# Reshaping a nanobody against tropinone reductase I

Our target was tropinone reductase I from Pentapetalae, or possibly one domain of it: MAQEGNGNSSRCSSHNGDNGNRWSLQGMTALVTGGTKGIGHAVVEELARLGATVYTCSRNEAEINECLKDWKSKGFRVAGSACDVSSKSEREKLMFAVSSVFHGKLNILVSLTRP

Our starting binder was a 126-residue nanobody: QVQLVESGGGLVQAGGSLRLSCAVSGRTFSTLDMGWFRQAPGKEREFVAGIGRDGGSTYVADSAKGRFTISRDNAKNSVYLQMDSLKPEDTALYYCAALHIYFTEIIPDPALYSYWGQGTQVTVSS

Predicted complex (target, then binder):
Amino acid sequence: MAQEGNGNSSRCSSHNGDNGNRWSLQGMTALVTGGTKGIGHAVVEELARLGATVYTCSRNEAEINECLKDWKSKGFRVAGSACDVSSKSEREKLMFAVSSVFHGKLNILVSLTRP
Amino acid sequence: QVQLVESGGGLVQAGGSLRLSCAVSGRTFSTLDMGWFRQAPGKEREFVAGIGRDGGSTYVADSAKGRFTISRDNAKNSVYLQMDSLKPEDTALYYCAALHIYFTEIIPDPALYSYWGQGTQVTVSS
């Protein structure tokens, strides 16, 4: 029997008898601004749990490092950097980093900051 | 603001060893992932080894795997590259670089590293 295990999702995606979960974000990339607290934190976790690689940011570098360290310990594929999204120059640096980390592919954008 | 100063390069015979050091200042070292890159004359700068800010994540390029070891000492704000079993093809200018972006994997792409040292020359004679 051929098992999926390389980069392909034959046989109707994953088969391992999970609770009928038909939704997978494996191979997807996401940027979530404001992902270190509240709703943003939950969004990052859920997207990563579904298999996405998630880039997040916040103004507070210490919070970013703490969250990303915790998420890494849970096996999630995550990235992040400090960014004040109200600053045009910082937004431009963020988008360059996101594009580079994701090799030019961004599938999902969740913006949780007001400015 | 972040300054990186490499040391430890020199001339060594094939089969020998060198230890490169990189002292980091101007930013909280524990928030930086670190990498070593090298560039031989006429070639593109290439990734050699990287180490995450937690010290537990490391990655060494295939050309150096088994011969080079990267480590860091957060108390001394320093990162090290132990280079054993050196070969003439290891001859290059070796750069220390710092990355403020966190990622769960080591990033080998030099374009994402924001801070660079001036480099230290390693020459391996046959």

Residues are numbered sequentially along each chain, not by an antibody scheme. Every structure and every shift in binding you will meet here was computed, not measured.

Let us look first at the site, where the target offered strands flanked by helices. The binder's CDR3 lay along a strand, its Y102 and T104 pairing backbone to backbone with the target's G80 and V78, while its I101, F103 and L112 rested on neighboring side chains. Around the edges, the binder's R27, D54 and E105 formed salt bridges with the target's E61, K72 and R77, respectively.

Each design was built on the best one so far, which we will call the template.

## 1. S57E

Judged against the starting template, S57E conferred improved predicted binding. The binder's S57, in CDR2, had hydrogen bonded to the target's K72, and glutamate turned that into a salt bridge, plausibly a better match for a positive lysine. The binder's Y102 also gained packing on the target's N65 and K69. This design became the template.

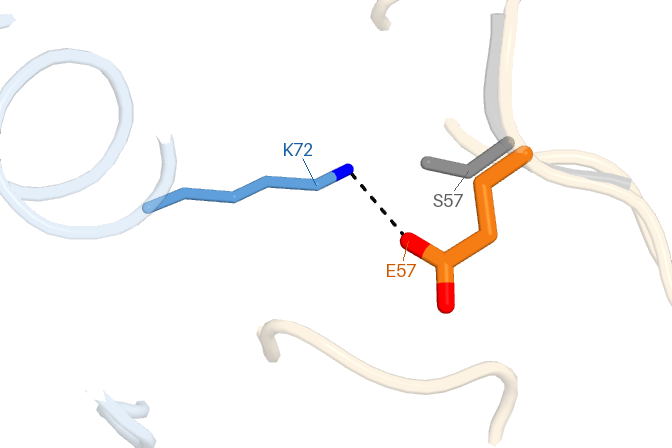
S57E beside the target's K72, with the old side chain in gray, the new one in orange and target residues in blue. Each close-up shows one of several predicted models, with close polar atoms joined by dashes; some don't hold up in repeat predictions, and the text doesn't count them.

## 2. F103Y

Scoring of F103Y placed it below the template in predicted binding. Either ring at this CDR3 position lay against the target's T53, V78, A79 and V101, although the binder's Y102 now lost the target's N65. The contacts explain little, but a hydroxyl may be unwelcome on so nonpolar a patch. The template stood.

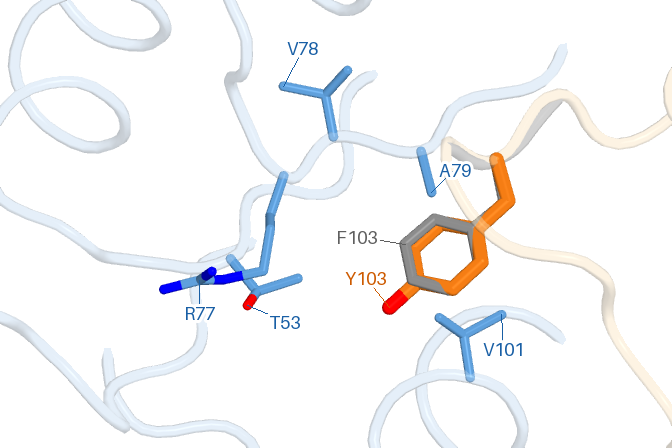
F103Y with the target's T53, V78, A79 and V101.

## 3. D54S/Y102F/F103S/T104V

Introducing D54S/Y102F/F103S/T104V lowered predicted affinity sharply, and the binder could no longer be placed reliably. The changes removed an acid that had paired with the target's K72, a ring that had covered its V78 and A79, and the hydroxyls at binder positions 102 and 104. We cannot divide the blame among them, and none was kept.

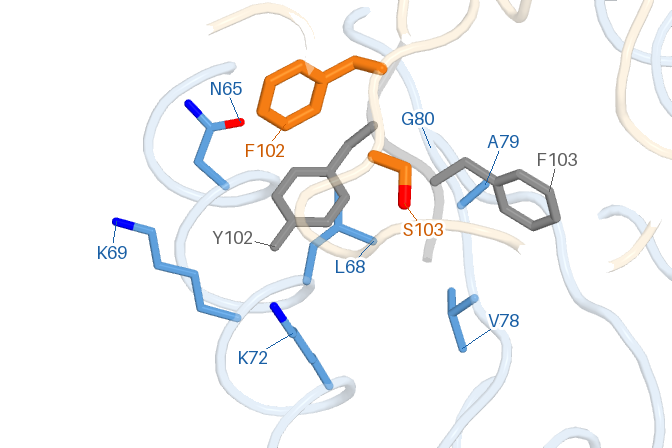
Y102F and F103S with the target's L68, K72, V78, A79 and G80.

## 4. T104E

With T104E in place, the binder was predicted to underperform the template. Its threonine had packed on the target's K72, R77 and V78 and shared a backbone hydrogen bond with V78. Glutamate made a salt bridge to R77 but gave up K72 and V78, and the binder's R53, Y102 and F103 each lost a contact. The new charge pair apparently did not repay the loss of strand pairing, and T104 stayed.

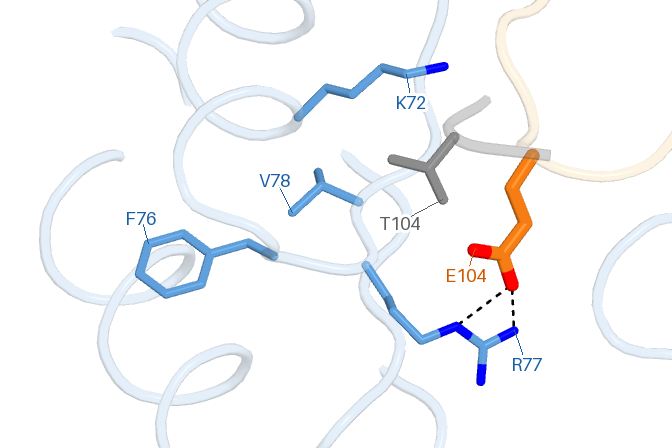
T104E with the target's K72, F76, R77 and V78.

## 5. T31D/Y102G/T104S/L112I

Compared with the template, T31D/Y102G/T104S/L112I conferred greatly diminished predicted binding. The binder's G102 kept its backbone bond to the target's G80, but the ring's packing on N65, L68, K69 and K72 vanished. The binder's I112 only grazed the target's S100, where leucine had covered F96, A97 and S100.

The binder's S104 added hydrogen bonds to the target backbone, its D31 remained marginal, and its R27 lost its salt bridge. Lost packing seems the likeliest cause, though no change was isolated. The design was dropped.

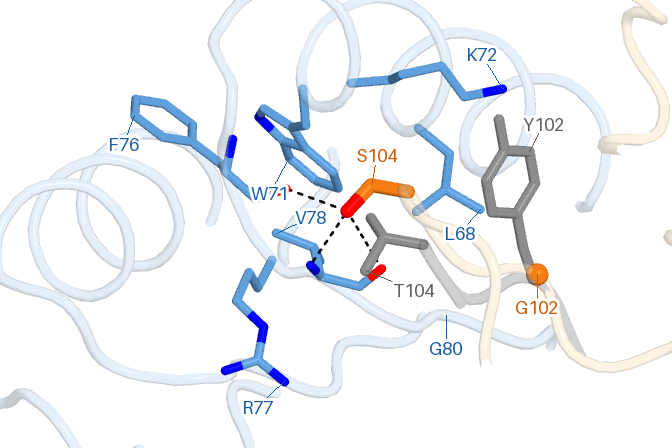
T104S and Y102G with the target's L68, K72, F76, V78 and G80.

## 6. D54E/Y102D

D54E/Y102D ranked far below the template in predicted binding and gave no dependable pose. The binder's acid at 54 grew longer, while the ring that had lain on the target's L68 helix became a small, charged group. The latter looks the harsher change, but that is only inference. Neither was retained.

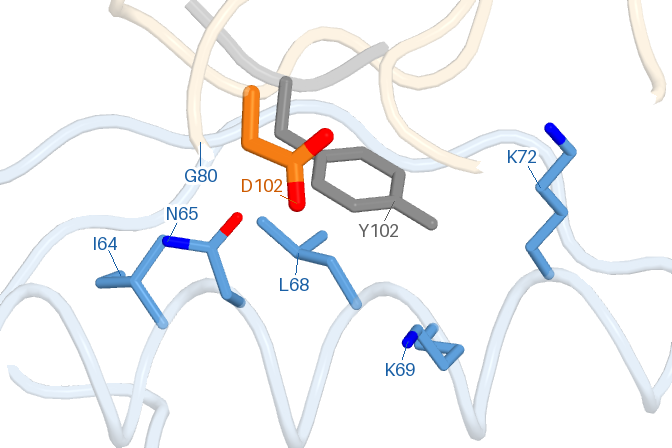
Y102D, laid onto the earlier design's pose, with the target's N65, L68, K69 and K72.

## 7. R53K/L112F

Introducing R53K/L112F cut predicted affinity steeply, again leaving the pose uncertain. The binder's R53, in CDR2, had hydrogen bonded to the target's N65, and its L112 had sat on the target's F96, A97 and S100. Lysine has less reach than arginine, and phenylalanine needs more room than leucine, so either might have mattered. We kept the template.

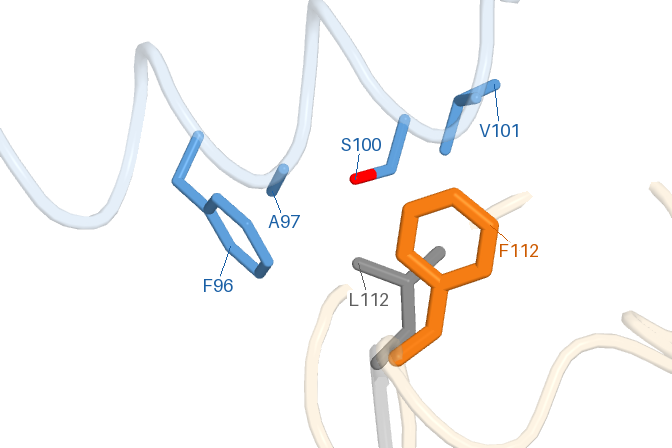
L112F, laid onto the earlier design's pose, with the target's F96, A97, S100 and V101.

## 8. R53N/L112I

Carrying R53N/L112I, the binder was predicted to fall far short of the template, with no trustworthy placement. Asparagine may have been too short to reach the target's N65, and isoleucine at 112 had made little contact in design 5. The two effects could not be separated, and the binder kept R53 and L112.

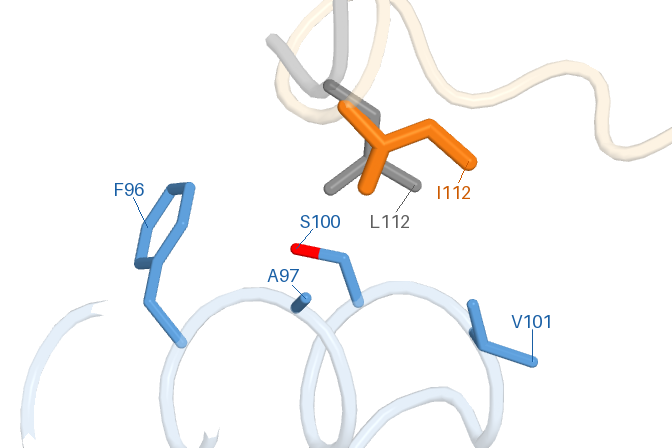
L112I with the target's F96, A97, S100 and V101.

## 9. E105W/P108R

Judged against the template, E105W/P108R improved predicted binding. At CDR3 position 105, the salt bridge to the target's R77 gave way to a broad ring lying across its T53, R77 and V78. Neither residue at binder position 108 made steady contact.

Nearby packing shifted: the binder's L112, for instance, traded the target's F96 for V101. The binder's T104 also gained hydrogen bonds to the backbone of the target's F76 and V78. Tryptophan offers the more visible explanation, but it was never tried alone. Both changes entered the template.

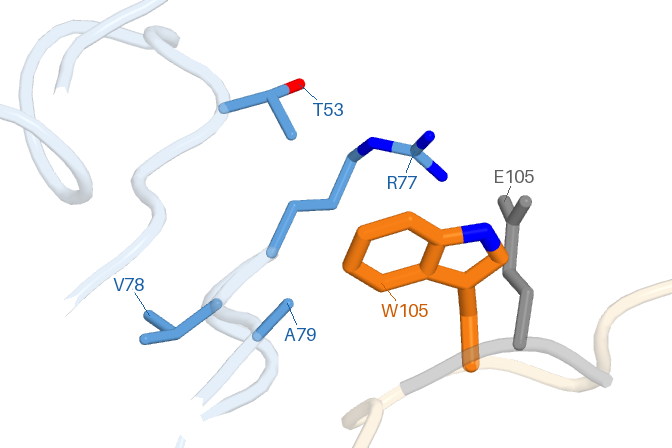
E105W with the target's T53, R77, V78 and A79.

## 10. I101Y

Scoring put I101Y far below the template in predicted binding. The binder's isoleucine, in CDR3, had packed on the target's Y55, whereas tyrosine left that partner for the target's A97. Perhaps the larger ring could not fit where the compact, branched side chain had. I101 stayed.

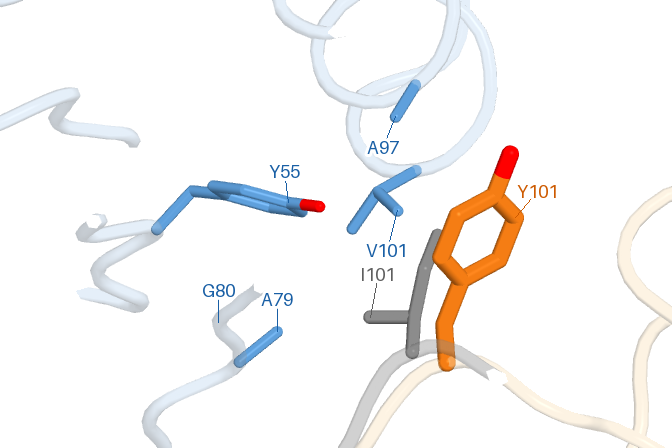
Binder change I101Y with the target's Y55, A97 and V101.

## 11. T104S

Introducing T104S lowered the binder's predicted affinity. Yet serine kept threonine's packing on the target's K72 and V78 and its hydrogen bonds to the F76 and V78 backbone. Elsewhere, the binder's D54 gained the target's K69 and its Y102 lost N65. These contacts do not settle the matter, though threonine's branched shape generally suits a strand better. The change was discarded.

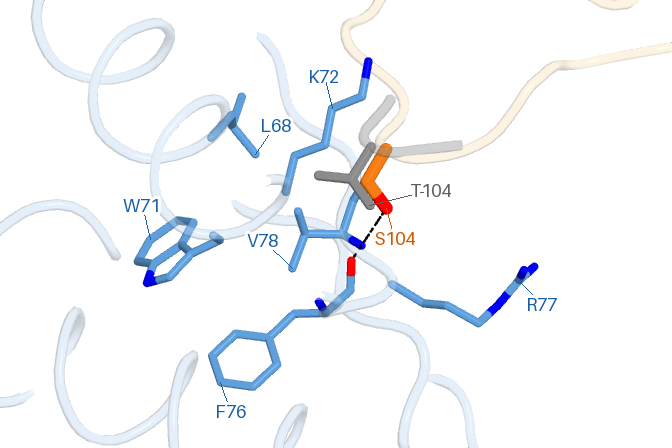
T104S with the target's K72, F76, R77 and V78.

## 12. G52S/G55D/Y102F/A111S

With G52S/G55D/Y102F/A111S in place, the binder was predicted to outperform the template. In CDR2, its D55 formed a salt bridge with the target's K72, where glycine had made no steady contact. Its F102 kept the packing on the target's N65 and L68 and the backbone bond to G80, and added K69.

The binder's S52 only brushed the target, and its S111 had no lasting contact, while its D54 and W105 gained packing on the target's K69 and A79, respectively. Both the extra acid and the less polar ring could have helped. All the changes were carried forward.

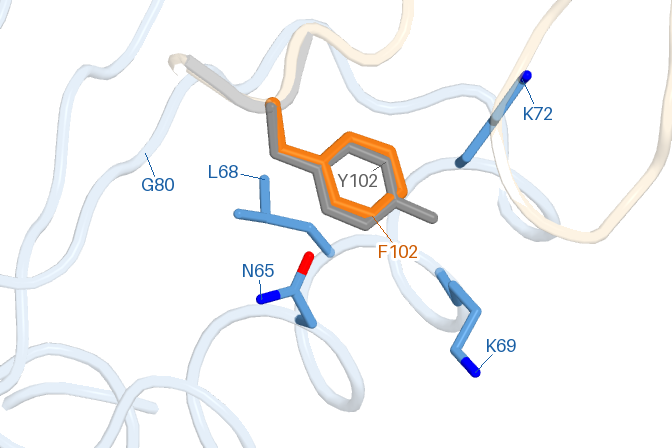
Y102F with the target's N65, L68, K69, K72 and G80.

## 13. T104P

Relative to the template, T104P conferred much weaker predicted binding. Proline packed on the target's K72, R77, V78 and A79, but it has neither a backbone NH nor a hydroxyl, and the hydrogen bonds to the target's F76 and V78 disappeared. The binder's W105 also lost the target's V78 and A79. Packing, it seems, could not replace strand pairing, and T104 remained.

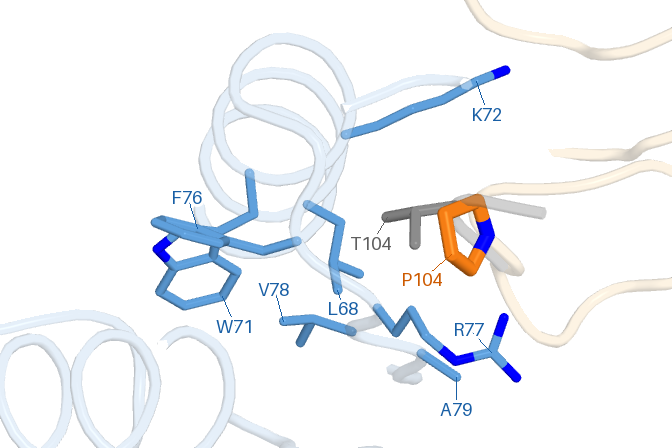
T104P with the target's K72, F76, R77, V78 and A79.

## 14. F102N/W105D

F102N/W105D landed far below the template in predicted binding. The binder's N102 hydrogen bonded to the target's N65 and kept L68 and G80, but lost K69. Its D105 made a salt bridge to the target's R77 in place of tryptophan's broad packing, and its F103 shifted off the target's V101 toward T53, R77 and V78. Together, the polar contacts seemed a poor exchange for the rings, and we kept the template.

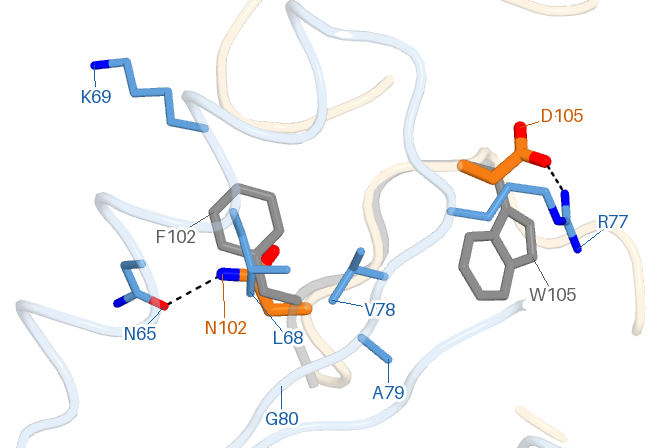
F102N and W105D with the target's N65, L68, K69, R77 and V78.

## 15. D55W/H100N/F102Q/T104R

Introducing D55W/H100N/F102Q/T104R greatly reduced predicted affinity, and no reliable pose emerged. The binder gave up an acid paired with the target's K72, a histidine that skimmed its S81, the ring on its L68 and the threonine beside its V78. Arginine also brought positive charge to a position near the target's K72 and R77. Any of these could have contributed, and none was kept.

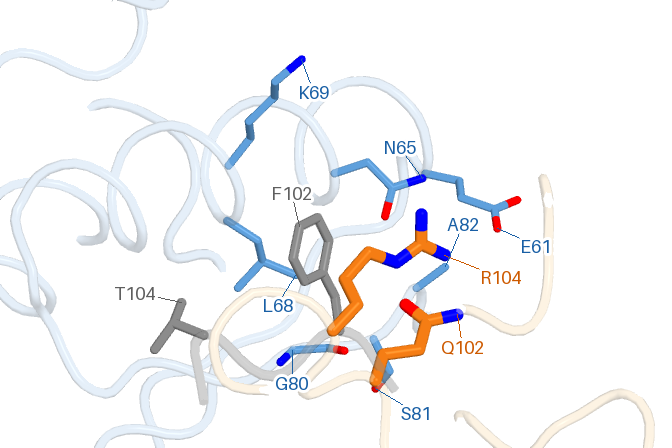
F102Q and T104R with the target's N65, L68, K69 and G80.

## 16. F103N

With F103N, the binder was predicted to underperform the template by a wide margin. Phenylalanine had covered the target's A79 and V101, while asparagine reached only A79. The binder's F102 shifted from the target's K69 toward E61, I64 and G80, and its R53 lost its hydrogen bond. As design 2 had suggested, this patch appeared to prefer a wholly nonpolar ring. F103 stayed.

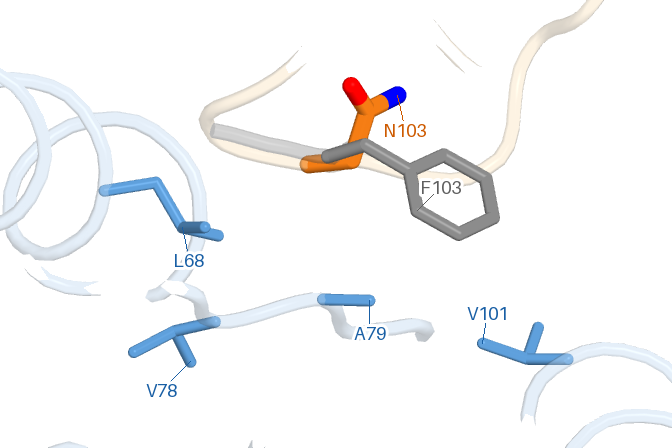
F103N with the target's V78, A79 and V101.

## 17. T31F

Judged against the template, T31F conferred improved predicted binding. The binder's threonine, in CDR1, had only just reached the target's E61 and N65. Phenylalanine packed on both and on A62, and the binder's D54 gained packing on the target's K72. The ring probably filled unused space along the helix, and the change was adopted.

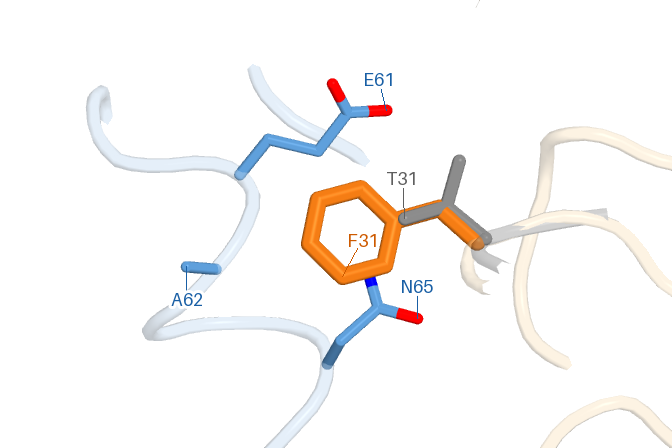
T31F with the target's E61, A62 and N65.

## What the target wanted

The best design carried T31F/G52S/G55D/S57E/Y102F/E105W/P108R/A111S. It was predicted to bind far better than the start, with a confidently modelled interface.

Its sequence was: QVQLVESGGGLVQAGGSLRLSCAVSGRTFSFLDMGWFRQAPGKEREFVAGISRDDGETYVADSAKGRFTISRDNAKNSVYLQMDSLKPEDTALYYCAALHIFFTWIIRDPSLYSYWGQGTQVTVSS

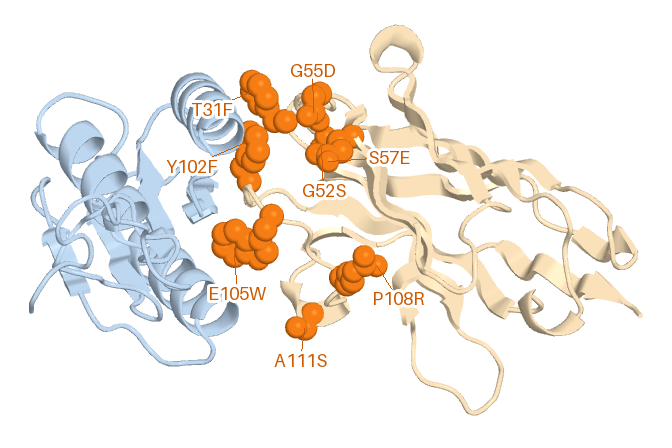
The whole final complex, with the target in pale blue, the binder in pale orange and side chains that differ from the start as orange spheres.

So what should we take away? The predictions favored a CDR3 paired with the target's strand at V78 and G80. Threonine suited binder position 104, where serine, glutamate and proline each did worse. Beside it, they favored isoleucine at 101 against the target's Y55 and phenylalanine at 103 over the target's A79 and V101; tyrosine at either position, or asparagine at 103, was a change to avoid.

They also favored rings on the surrounding surface: the binder's F31 on the target's E61, A62 and N65, its F102 on N65, L68 and K69, and its W105 across T53, R77, V78 and A79. Only F31 was tested alone, but every design without a ring at 102 fared far worse. The binder's R27, R53 and L112 persisted too, though none was varied by itself.

Finally, the predictions favored CDR2 acids near the target's K72. The binder's D54 and D55 held those salt bridges at the end, when E57's was no longer evident. Charge pairing with the target's R77, however, was not favored when it came at the expense of strand hydrogen bonds or broad packing.